Mutating an antibody Fv against ribosome-binding factor A

The target is ribosome-binding factor A from a Clostridiales bacterium, a protein that helps the small ribosomal subunit mature.

Target sequence: MSERILRVNSEIQKAISYIIANEIKNPLIKGLITVTKVDTTADLDQCKVYLSIFEEDTKDEVFNQIKHSAGFIRRELARAVDLRKVPFLTFYLDESFAYGSKIDETINKINEDRNN

Starting Fv: VH: EVQLQESGPSLVKPSQTLSLTCSVTGDSITNDAWSWIRKFPGNKLEYMGYIDYDGDTFYHPSLKSRISITRDTSKNQHYLQLSSVTTEDTATYYCANYSGRYWGEGTLVTVSA VL: DIVLTQSPATLSVTPGDSVSLSCRASQSISSRLHWYQQKSHESPRLLIKYASTLLSGIPSRFSGSGSGTDFTLSINSVETEDFGMYFCQQSKDDAETFGGGTKLEIK

In silico complex, binder last:
Amino acid sequence: MSERILRVNSEIQKAISYIIANEIKNPLIKGLITVTKVDTTADLDQCKVYLSIFEEDTKDEVFNQIKHSAGFIRRELARAVDLRKVPFLTFYLDESFAYGSKIDETINKINEDRNN
Amino acid sequence: EVQLQESGPSLVKPSQTLSLTCSVTGDSITNDAWSWIRKFPGNKLEYMGYIDYDGDTFYHPSLKSRISITRDTSKNQHYLQLSSVTTEDTATYYCANYSGRYWGEGTLVTVSA
Amino acid sequence: DIVLTQSPATLSVTPGDSVSLSCRASQSISSRLHWYQQKSHESPRLLIKYASTLLSGIPSRFSGSGSGTDFTLSINSVETEDFGMYFCQQSKDDAETFGGGTKLEIK
């Protein structure tokens, strides 16, 4: 991966993280959402965006709402980064973080039951 | 290289509909969102609206009932329609991509009886 | 609508002078303020986005600053090609607006 694409990925990841946390107005997009990585093609045509969504109960709904907001996210990205071309965004769930959080949540629930 | 070119009539009569075409070369119009902006005599710029990546539109509230922005992805063109024009709609009309990085040359439209 | 007020309306300078152009918003727009240059018979040219981010290919003598309601475009050592109109634009909401412009002209 070239030094240029590494910088592009870093800027896109930072920008999308900010947009999701601070600029999206959709009230169904809530909770802890982390952009864990992005993978942008060298021609800037495509960008894969990987998301970790902490709240298991609402994860699928939040993910679908983020996908429905893709046009908004891409428009905001076009202004947030200094790129000649803004890539098409495809979103994926990063289940590795969610799995670890689910384990922690289960442990906490077990401890709460023992204390009661 | 992305290039934009406006086309349409330079003279429109009051009460008619102004129709302009923006032709895009160098990239597919589905890869961006596209804006229309106009510049009045006296150097005042007005943002008119945009068409998004998915074909969804936003129209500035001051124009909402009179403006329509559409696109034809097979022709790689997007369009402005402004109905019920008056002499106050006389301006140079520009198409641009949403971020403002690429602009057409602009086309002067005069509304006169 | 968010009103952008640019001042001065006209700024007359000699090449080599350094200048500052003001844009004030009627309400906070955080840093969502963009600067354009437009010369006679040309289309607008984006110079600066998000108050301070200089676009690739724009000379480094241009810089921007500010946030909230008060914004400044600075040109260090004006060159003859810099004369023309300068506009600010806000993108805080979809109902975007432009300032009235500042004309930079030769003294």
């Amino acid at each position: 991966m070239s030094e240029r694409i590494l910088r592009v990925n870093s800027e896109i990841q930072k920008a999308i993280s900010y947009i999701i946390a601070n600029e999206i107005k959709n009230p169904l997009i809530k909770g802890l959402i982390t952009v864990t990585k992005v993978d942008t093609t060298a021609d800037l045509d495509q960008c894969k965006v990987y998301l970790s969504i902490f709240e298991e109960d609402t994860k699928d709904e939040v993910f679908n709402q983020i996908k429905h907001s893709a046009g908004f996210i891409r428009r905001e990205l076009a202004r947030a980064v200094d790129l000649r071309k803004v890539p098409f965004l495809t979103f994926y769930l990063d289940e590795s973080f969610a799995y670890g959080s689910k384990i922690d949540e289960t442990i906490n629930k077990i401890n709460e039951d023992r204390n009661n | 290289e992305v290039q934009l070119q406006e086309s349409g009539p330079s003279l429109v009569k009051p009460s008619q509909t102004l129709s302009l075409t923006c032709s895009v070369t160098g990239d597919s119009i589905t890869n961006d969102a596209w804006s229309w902006i106009r510049k009045f005599p006296g150097n005042k710029l007005e943002y008119m609206g945009y068409i998004d990546y998915d074909g969804d539109t936003f129209y500035h509230p001051s124009l909402k009932s009179r403006i329509s922005i559409t696109r034809d992805t097979s022709k790689n063109q997007h369009y402005l329609q402004l109905s019920s024009v008056t002499t106050e709609d006389t301006a140079t009309y520009y198409c641009a991509n949403y971020s403002g990085r690429y602009w057409g040359e602009g086309t002067l439209v005069t509304v006169s009886a | 609508d968010i009103v952008l007020t640019q001042s001065p309306a006209t700024l007359s300078v000699t090449p080599g002078d350094s200048v500052s152009l003001s844009c004030r918003a009627s309400q906070s727009i955080s840093s969502r303020l963009h600067w354009y240059q437009q010369k006679s018979h040309e289309s607008p040219r984006l110079l600066i986005k998000y108050a301070s981010t200089l676009l690739s290919g724009i000379p480094s003598r241009f810089s921007g600053s500010g946030s909230g309601t008060d914004f400044t475009l600075s040109i260090n050592s004006v060159e003859t090609e810099d004369f023309g109109m300068y506009f600010c634009q806000q993108s805080k909401d979809d109902a975007e607006t432009f300032g009235g412009g500042t004309k930079l002209e030769i003294k």

The site combines helical residues E23, R74, R75, E76, A78, R79 and A80 with loop residues K25, V81, D82, R84, K85 and V86. Target residues have no prefix, while H: and L: mark the antibody's heavy and light chains, each numbered sequentially. All structures and binding effects here are computed, not measured. Each candidate is made from and compared with the working design, the best so far, which changes only where stated.

Candidate 1. H:Y98F comes with L:S91R. The tyrosine lies against R75 and R79 and hydrogen-bonds to R79 through its backbone, and the serine also touches R79. The pair is predicted to weaken binding sharply. No reliable pose emerges, perhaps because the new arginine crowds and repels R79.

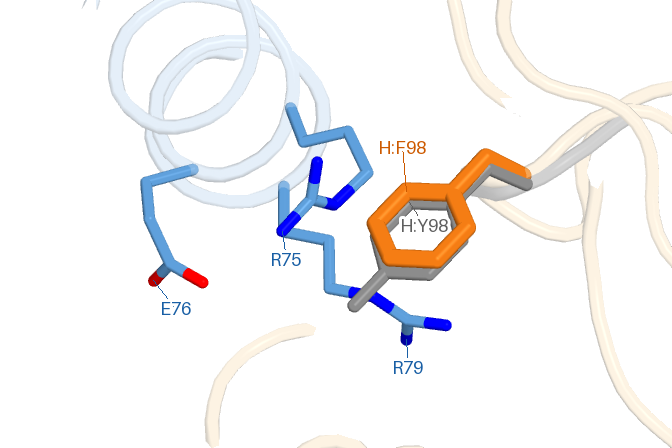
H:Y98F overlaid on the earlier pose near R75, E76 and R79, with the old side chain gray, the new one orange and target residues blue. Each close-up shows one of several predicted models, with close polar atoms joined by dashes; the text follows the consensus of the predictions, so the two can differ.

Candidate 2. H:Y53R replaces a ring resting on R74 and R75, and L:K49N a framework lysine touching R79, D82 and the V81 backbone. Predicted binding is essentially unchanged, so neither is kept. The pose shifts: H:R53 forms a salt bridge with D45 and reaches F88 and the V86 backbone, while L:N49 bonds to the R79 backbone. These gains may be offset by lost contacts and by the like charge of R74 beside H:R53.

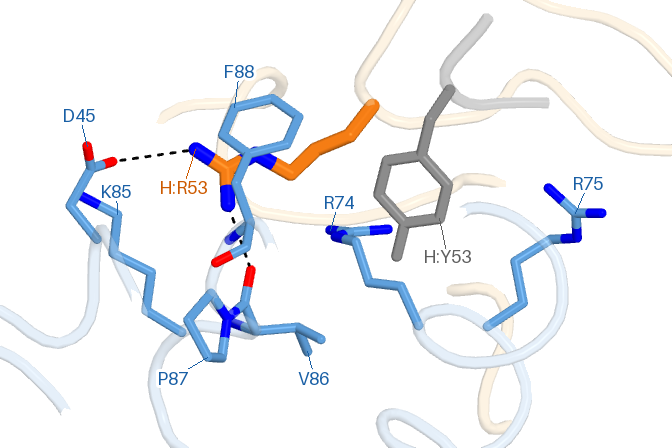
H:Y53R with D45, R74, R75, V86 and F88.

Candidate 3. H:Y98F, at the ring against R75 and R79, joins L:E96F, at a glutamate salt-bridged to R79. This is computed to be highly unfavorable, and the placement is uncertain. Depriving R79 of its counter-charge is a plausible cause.

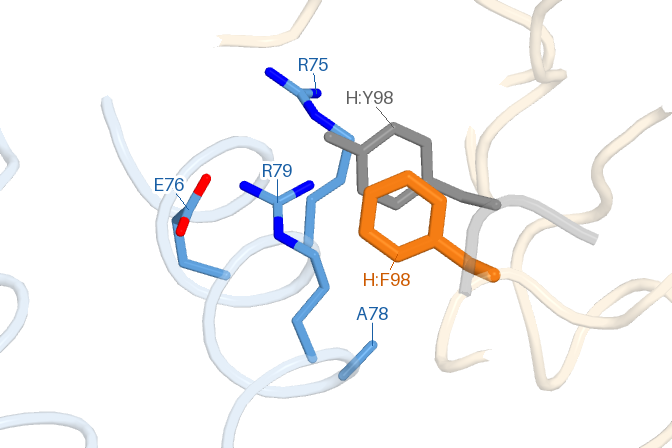
H:Y98F near R75, E76, A78 and R79.

Candidate 4. H:D52L replaces the aspartate paired with R75, and H:S99V a serine touching A78 and R79. The mutations are expected to hurt. The model settles on no clear pose. Leucine cannot balance the charge of R75, and branched valine may fit poorly.

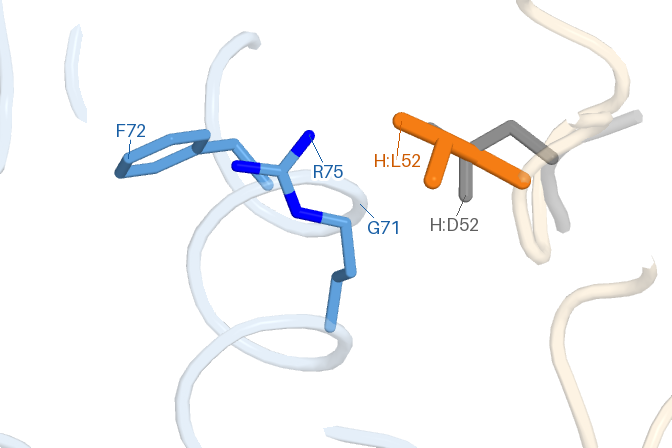
H:D52L near G71, F72 and R75.

Candidate 5. H:D52Q and H:R101W alter residues that form salt bridges with R75 and D82, respectively. Together they are predicted to diminish binding greatly. No trustworthy complex results, possibly because both charge pairs disappear at once.

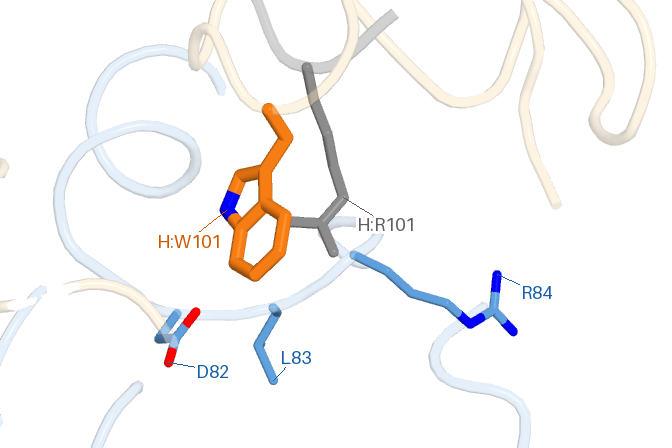
H:R101W near D82, L83 and R84.

Candidate 6. H:Y53F removes the hydroxyl from the ring on R74 and R75, and L:S91A removes one from the serine against R79. The pair is predicted to strengthen binding and enters the working design. H:F53 keeps both arginine contacts and adds V86, while L:A91 only grazes R79. Elsewhere, H:N31 gains K85 and H:A33 loses R75. A nonpolar ring may suit V86, though neither mutation is tested alone.

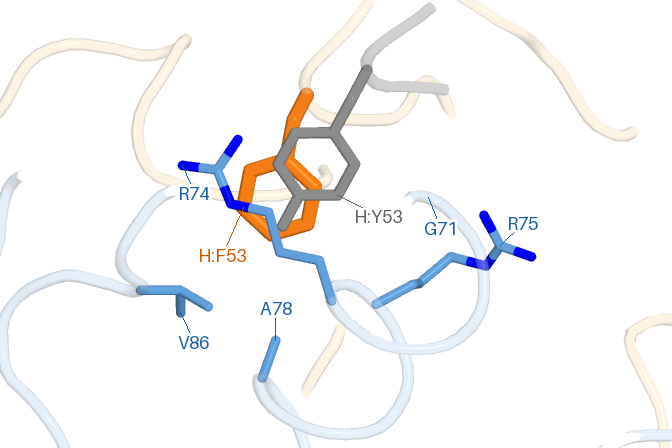
H:Y53F with R74, R75, A78 and V86.

Candidate 7. H:A33W and L:Q89D change an alanine now without steady target contact and a glutamine that just brushes R79. They are predicted to be very harmful, with no dependable pose. The old contacts explain little, though tryptophan may simply be too large here.

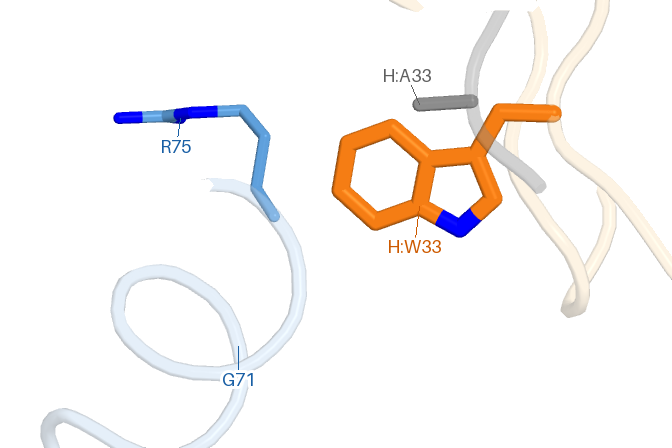
H:A33W near G71 and R75.

Candidate 8. H:D52Y replaces the acidic partner of R75, and H:R101K an arginine now only marginally touching D82. Binding is predicted to weaken severely, and the complex cannot be placed with confidence. Lysine preserves its position's charge, so suspicion falls more on the bulky, neutral tyrosine.

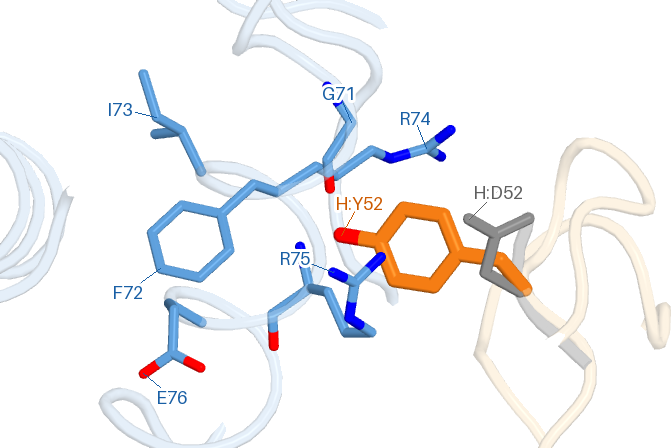
H:D52Y overlaid on the earlier pose near G71, F72, R74 and R75.

Candidate 9. H:Y50Q and H:D52E change two neighbors of R75, a tyrosine that touches and hydrogen-bonds to it and the salt-bridging aspartate. The result is computed to be strongly unfavorable, with the pose unresolved. Retaining the charge is not enough in this pairing, which suggests that the ring, the acid's length or both matter.

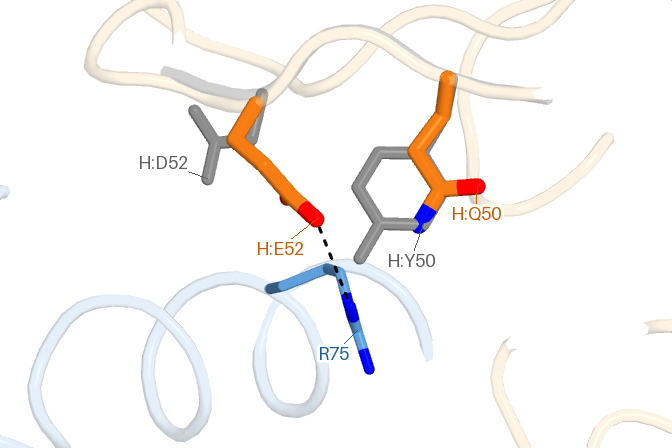
H:Y50Q and H:D52E beside R75.

Candidate 10. H:Y98N replaces the ring against R75 and R79, and L:A91I an alanine in faint contact with R79. These are expected to hurt considerably. No convincing arrangement is found. Asparagine offers the arginines less surface, and isoleucine may crowd R79.

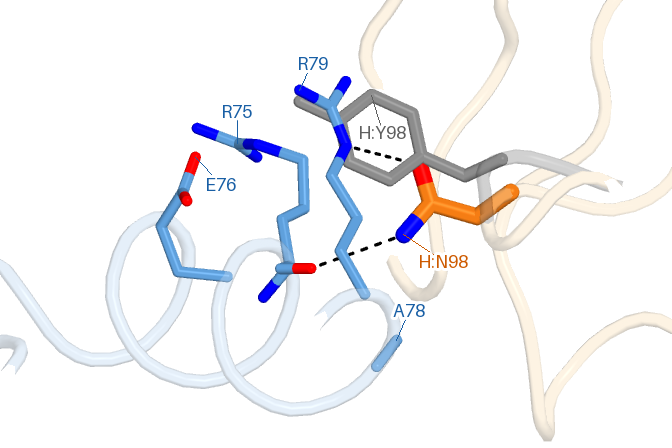
H:Y98N near R75, E76, A78 and R79.

Candidate 11. H:F53Y returns a hydroxyl to the ring touching R74, R75 and V86, while L:Y50D replaces a tyrosine lying against R79 and A80. The combination is predicted to diminish binding. H:Y53 loses V86 and L:D50 keeps only A80. New contacts from H:S99 and L:K49 apparently do not compensate, and an acid here seems a poor substitute for a ring against R79.

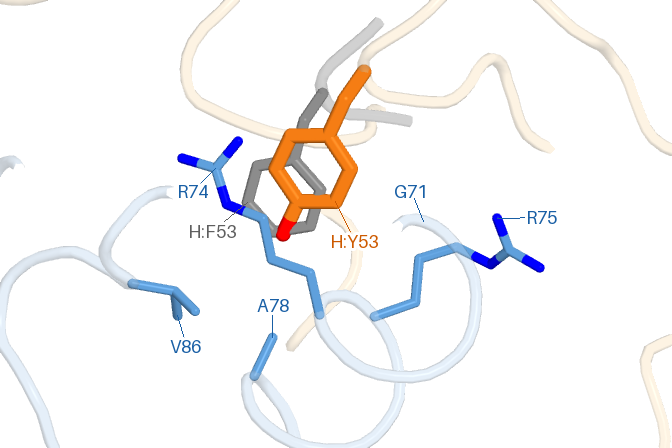
H:F53Y with R74, R75, A78 and V86.

Candidate 12. H:F53R replaces the ring on R74, R75 and V86, and H:S99G strips a side chain touching R79. A large loss of binding is predicted, without a credible pose. Arginine at H:53 was tolerated in candidate 2, so the cause may be a more flexible glycine loop or the different background.

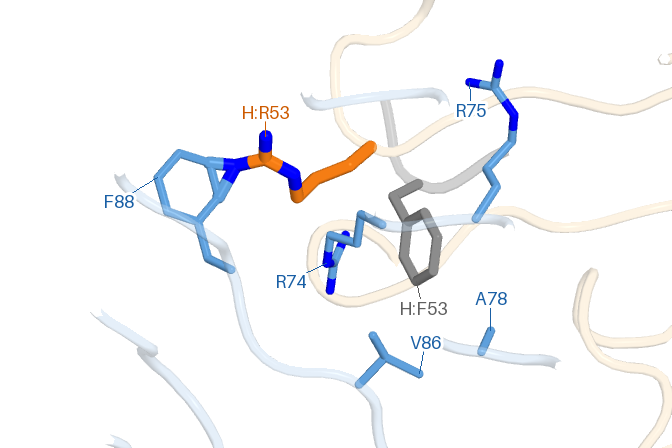
H:F53R near R74, R75, V86 and F88.

Candidate 13. H:F53Y, at the ring contacting R74, R75 and V86, accompanies H:Y98W, at the ring contacting R75 and R79. The pair is predicted to be harmless but no better, and is not kept. H:Y53 again loses V86, while H:W98 retains the tyrosine's contacts and adds a hydrogen bond to the R75 backbone. The effects may cancel, or both may be small.

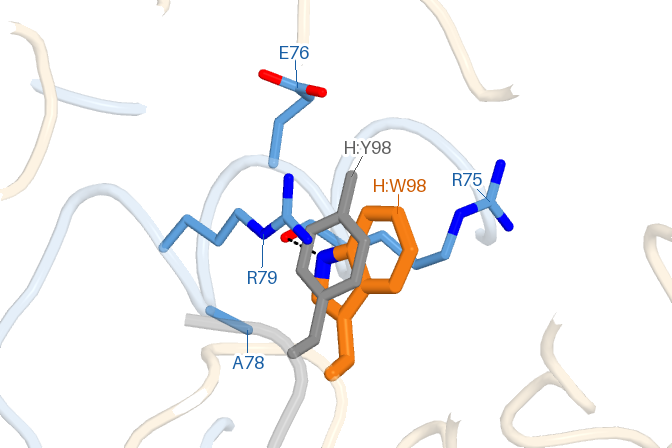
H:Y98W with R75, E76, A78 and R79.

Candidate 14. H:N31Y changes an asparagine that touches K85 and shares a backbone hydrogen bond with V86. H:Y98F changes the ring against R75 and R79. They are predicted to boost binding, and both join the working design. H:Y31 keeps the same contacts, perhaps offering the lysine a broader surface. H:F98 stays on R75 and keeps its backbone bond to R79, but no longer rests against it. In hindsight, the light-chain mutations look the likelier problem in candidates 1 and 3.

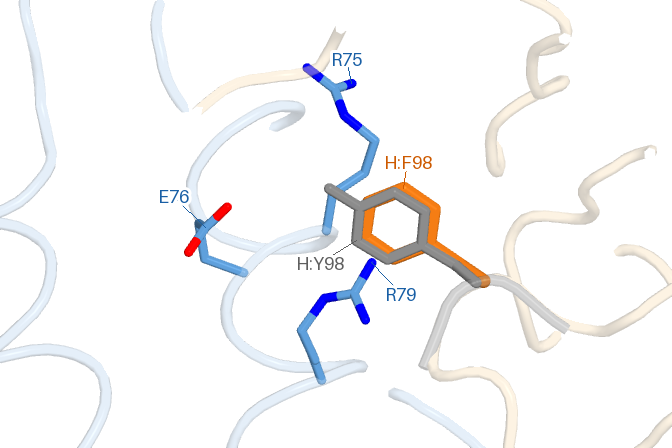
H:Y98F with R75, E76 and R79.

Candidate 15. H:G26Q changes a glycine with no steady target contact, and L:A91S restores serine where alanine skims R79. This is computed to be favorable, and both are carried forward. H:Q26 makes no lasting contact either, but neighboring H:D27 now lies against R84. L:S91 regains R79 as L:H34 loses its close fit there. Glutamine may reshape its loop, although the serine could equally be responsible.

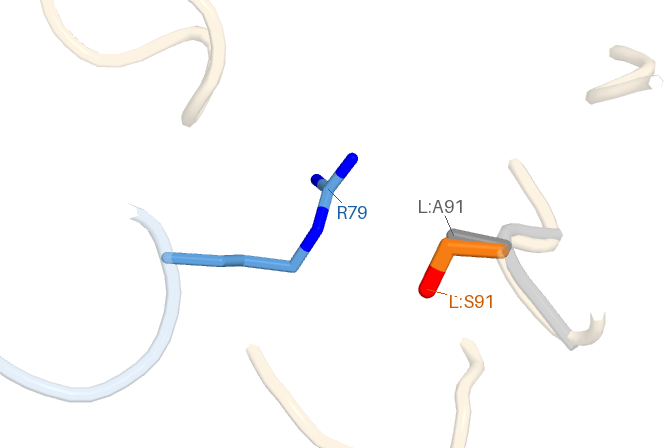
L:A91S beside R79.

Candidate 16. H:D27S replaces an aspartate salt-bridged to R84, and H:D32Y one that lightly touches A78 and V86. The pair is predicted to weaken binding substantially. H:Y32 meets V86 and bonds to the R84 backbone, but H:S27 loses steady contact and H:R101 no longer rests against D82. Removing two acids near basic R84 and K85 probably outweighs the gain.

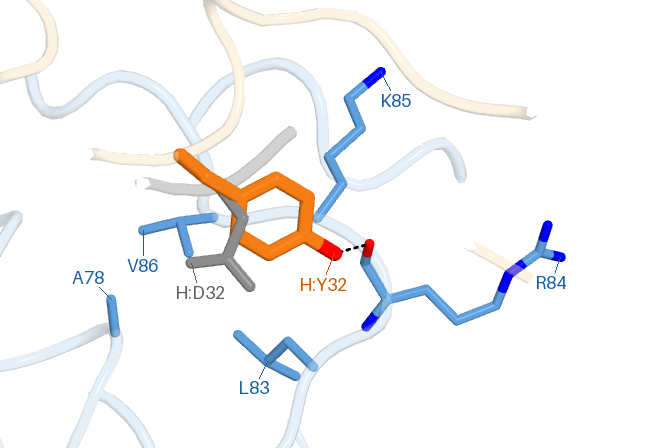
H:D32Y with A78, R84, K85 and V86.

Candidate 17. H:R101P replaces the arginine salt-bridged to D82, and L:D93E lengthens an aspartate on the fringe of K25. The mutations are expected to hurt badly, and the binding mode is uncertain. Proline removes the charge pair and may distort the third heavy-chain loop.

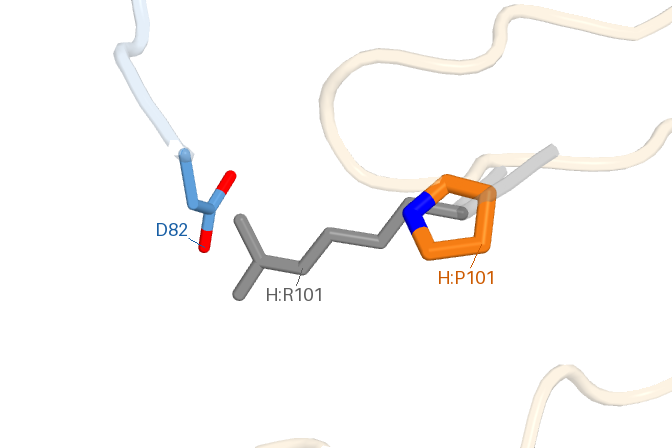
H:R101P overlaid on the earlier pose near D82.

The best design overall is candidate 15, which carries H:G26Q, H:N31Y, H:Y53F and H:Y98F with the original light chain. Its modelled interface is confident, and it is predicted to bind far better than the start.

Final Fv: VH: EVQLQESGPSLVKPSQTLSLTCSVTQDSITYDAWSWIRKFPGNKLEYMGYIDFDGDTFYHPSLKSRISITRDTSKNQHYLQLSSVTTEDTATYYCANFSGRYWGEGTLVTVSA VL: DIVLTQSPATLSVTPGDSVSLSCRASQSISSRLHWYQQKSHESPRLLIKYASTLLSGIPSRFSGSGSGTDFTLSINSVETEDFGMYFCQQSKDDAETFGGGTKLEIK

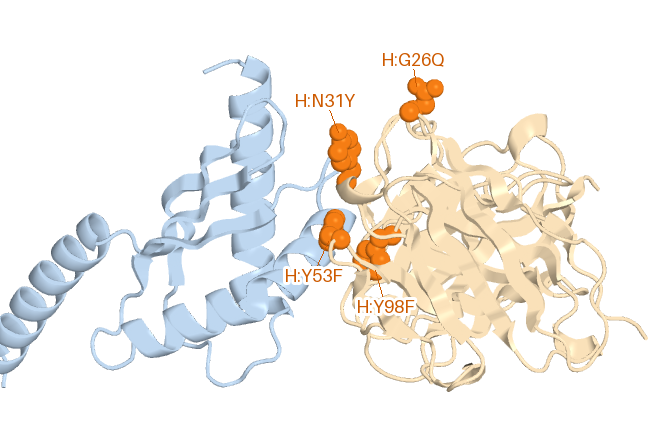
The final complex, with the target pale blue, the binder pale orange and side chains that differ from the start as orange spheres.

The predictions favor surrounding the target's arginines with acids and aromatic rings. R75 is held by H:D52, H:Y50, H:F53 and H:F98, with H:F53 also reaching R74 and V86. R79 pairs with L:E96 and touches L:Y50 and the small serines H:S99 and L:S91. Around this core, they favor an acid at H:27 for R84, tyrosine at H:31 against K85, and arginines at H:101 for D82 and L:32 for E23 and E76.

Since mutations came in pairs, individual preferences remain inferences. The predictions argue against replacing H:D52 or breaking the salt bridges at H:27, H:101 and L:96. They also disfavor losing the rings at H:50, H:98 and L:50, or adding bulk at H:33 and L:91.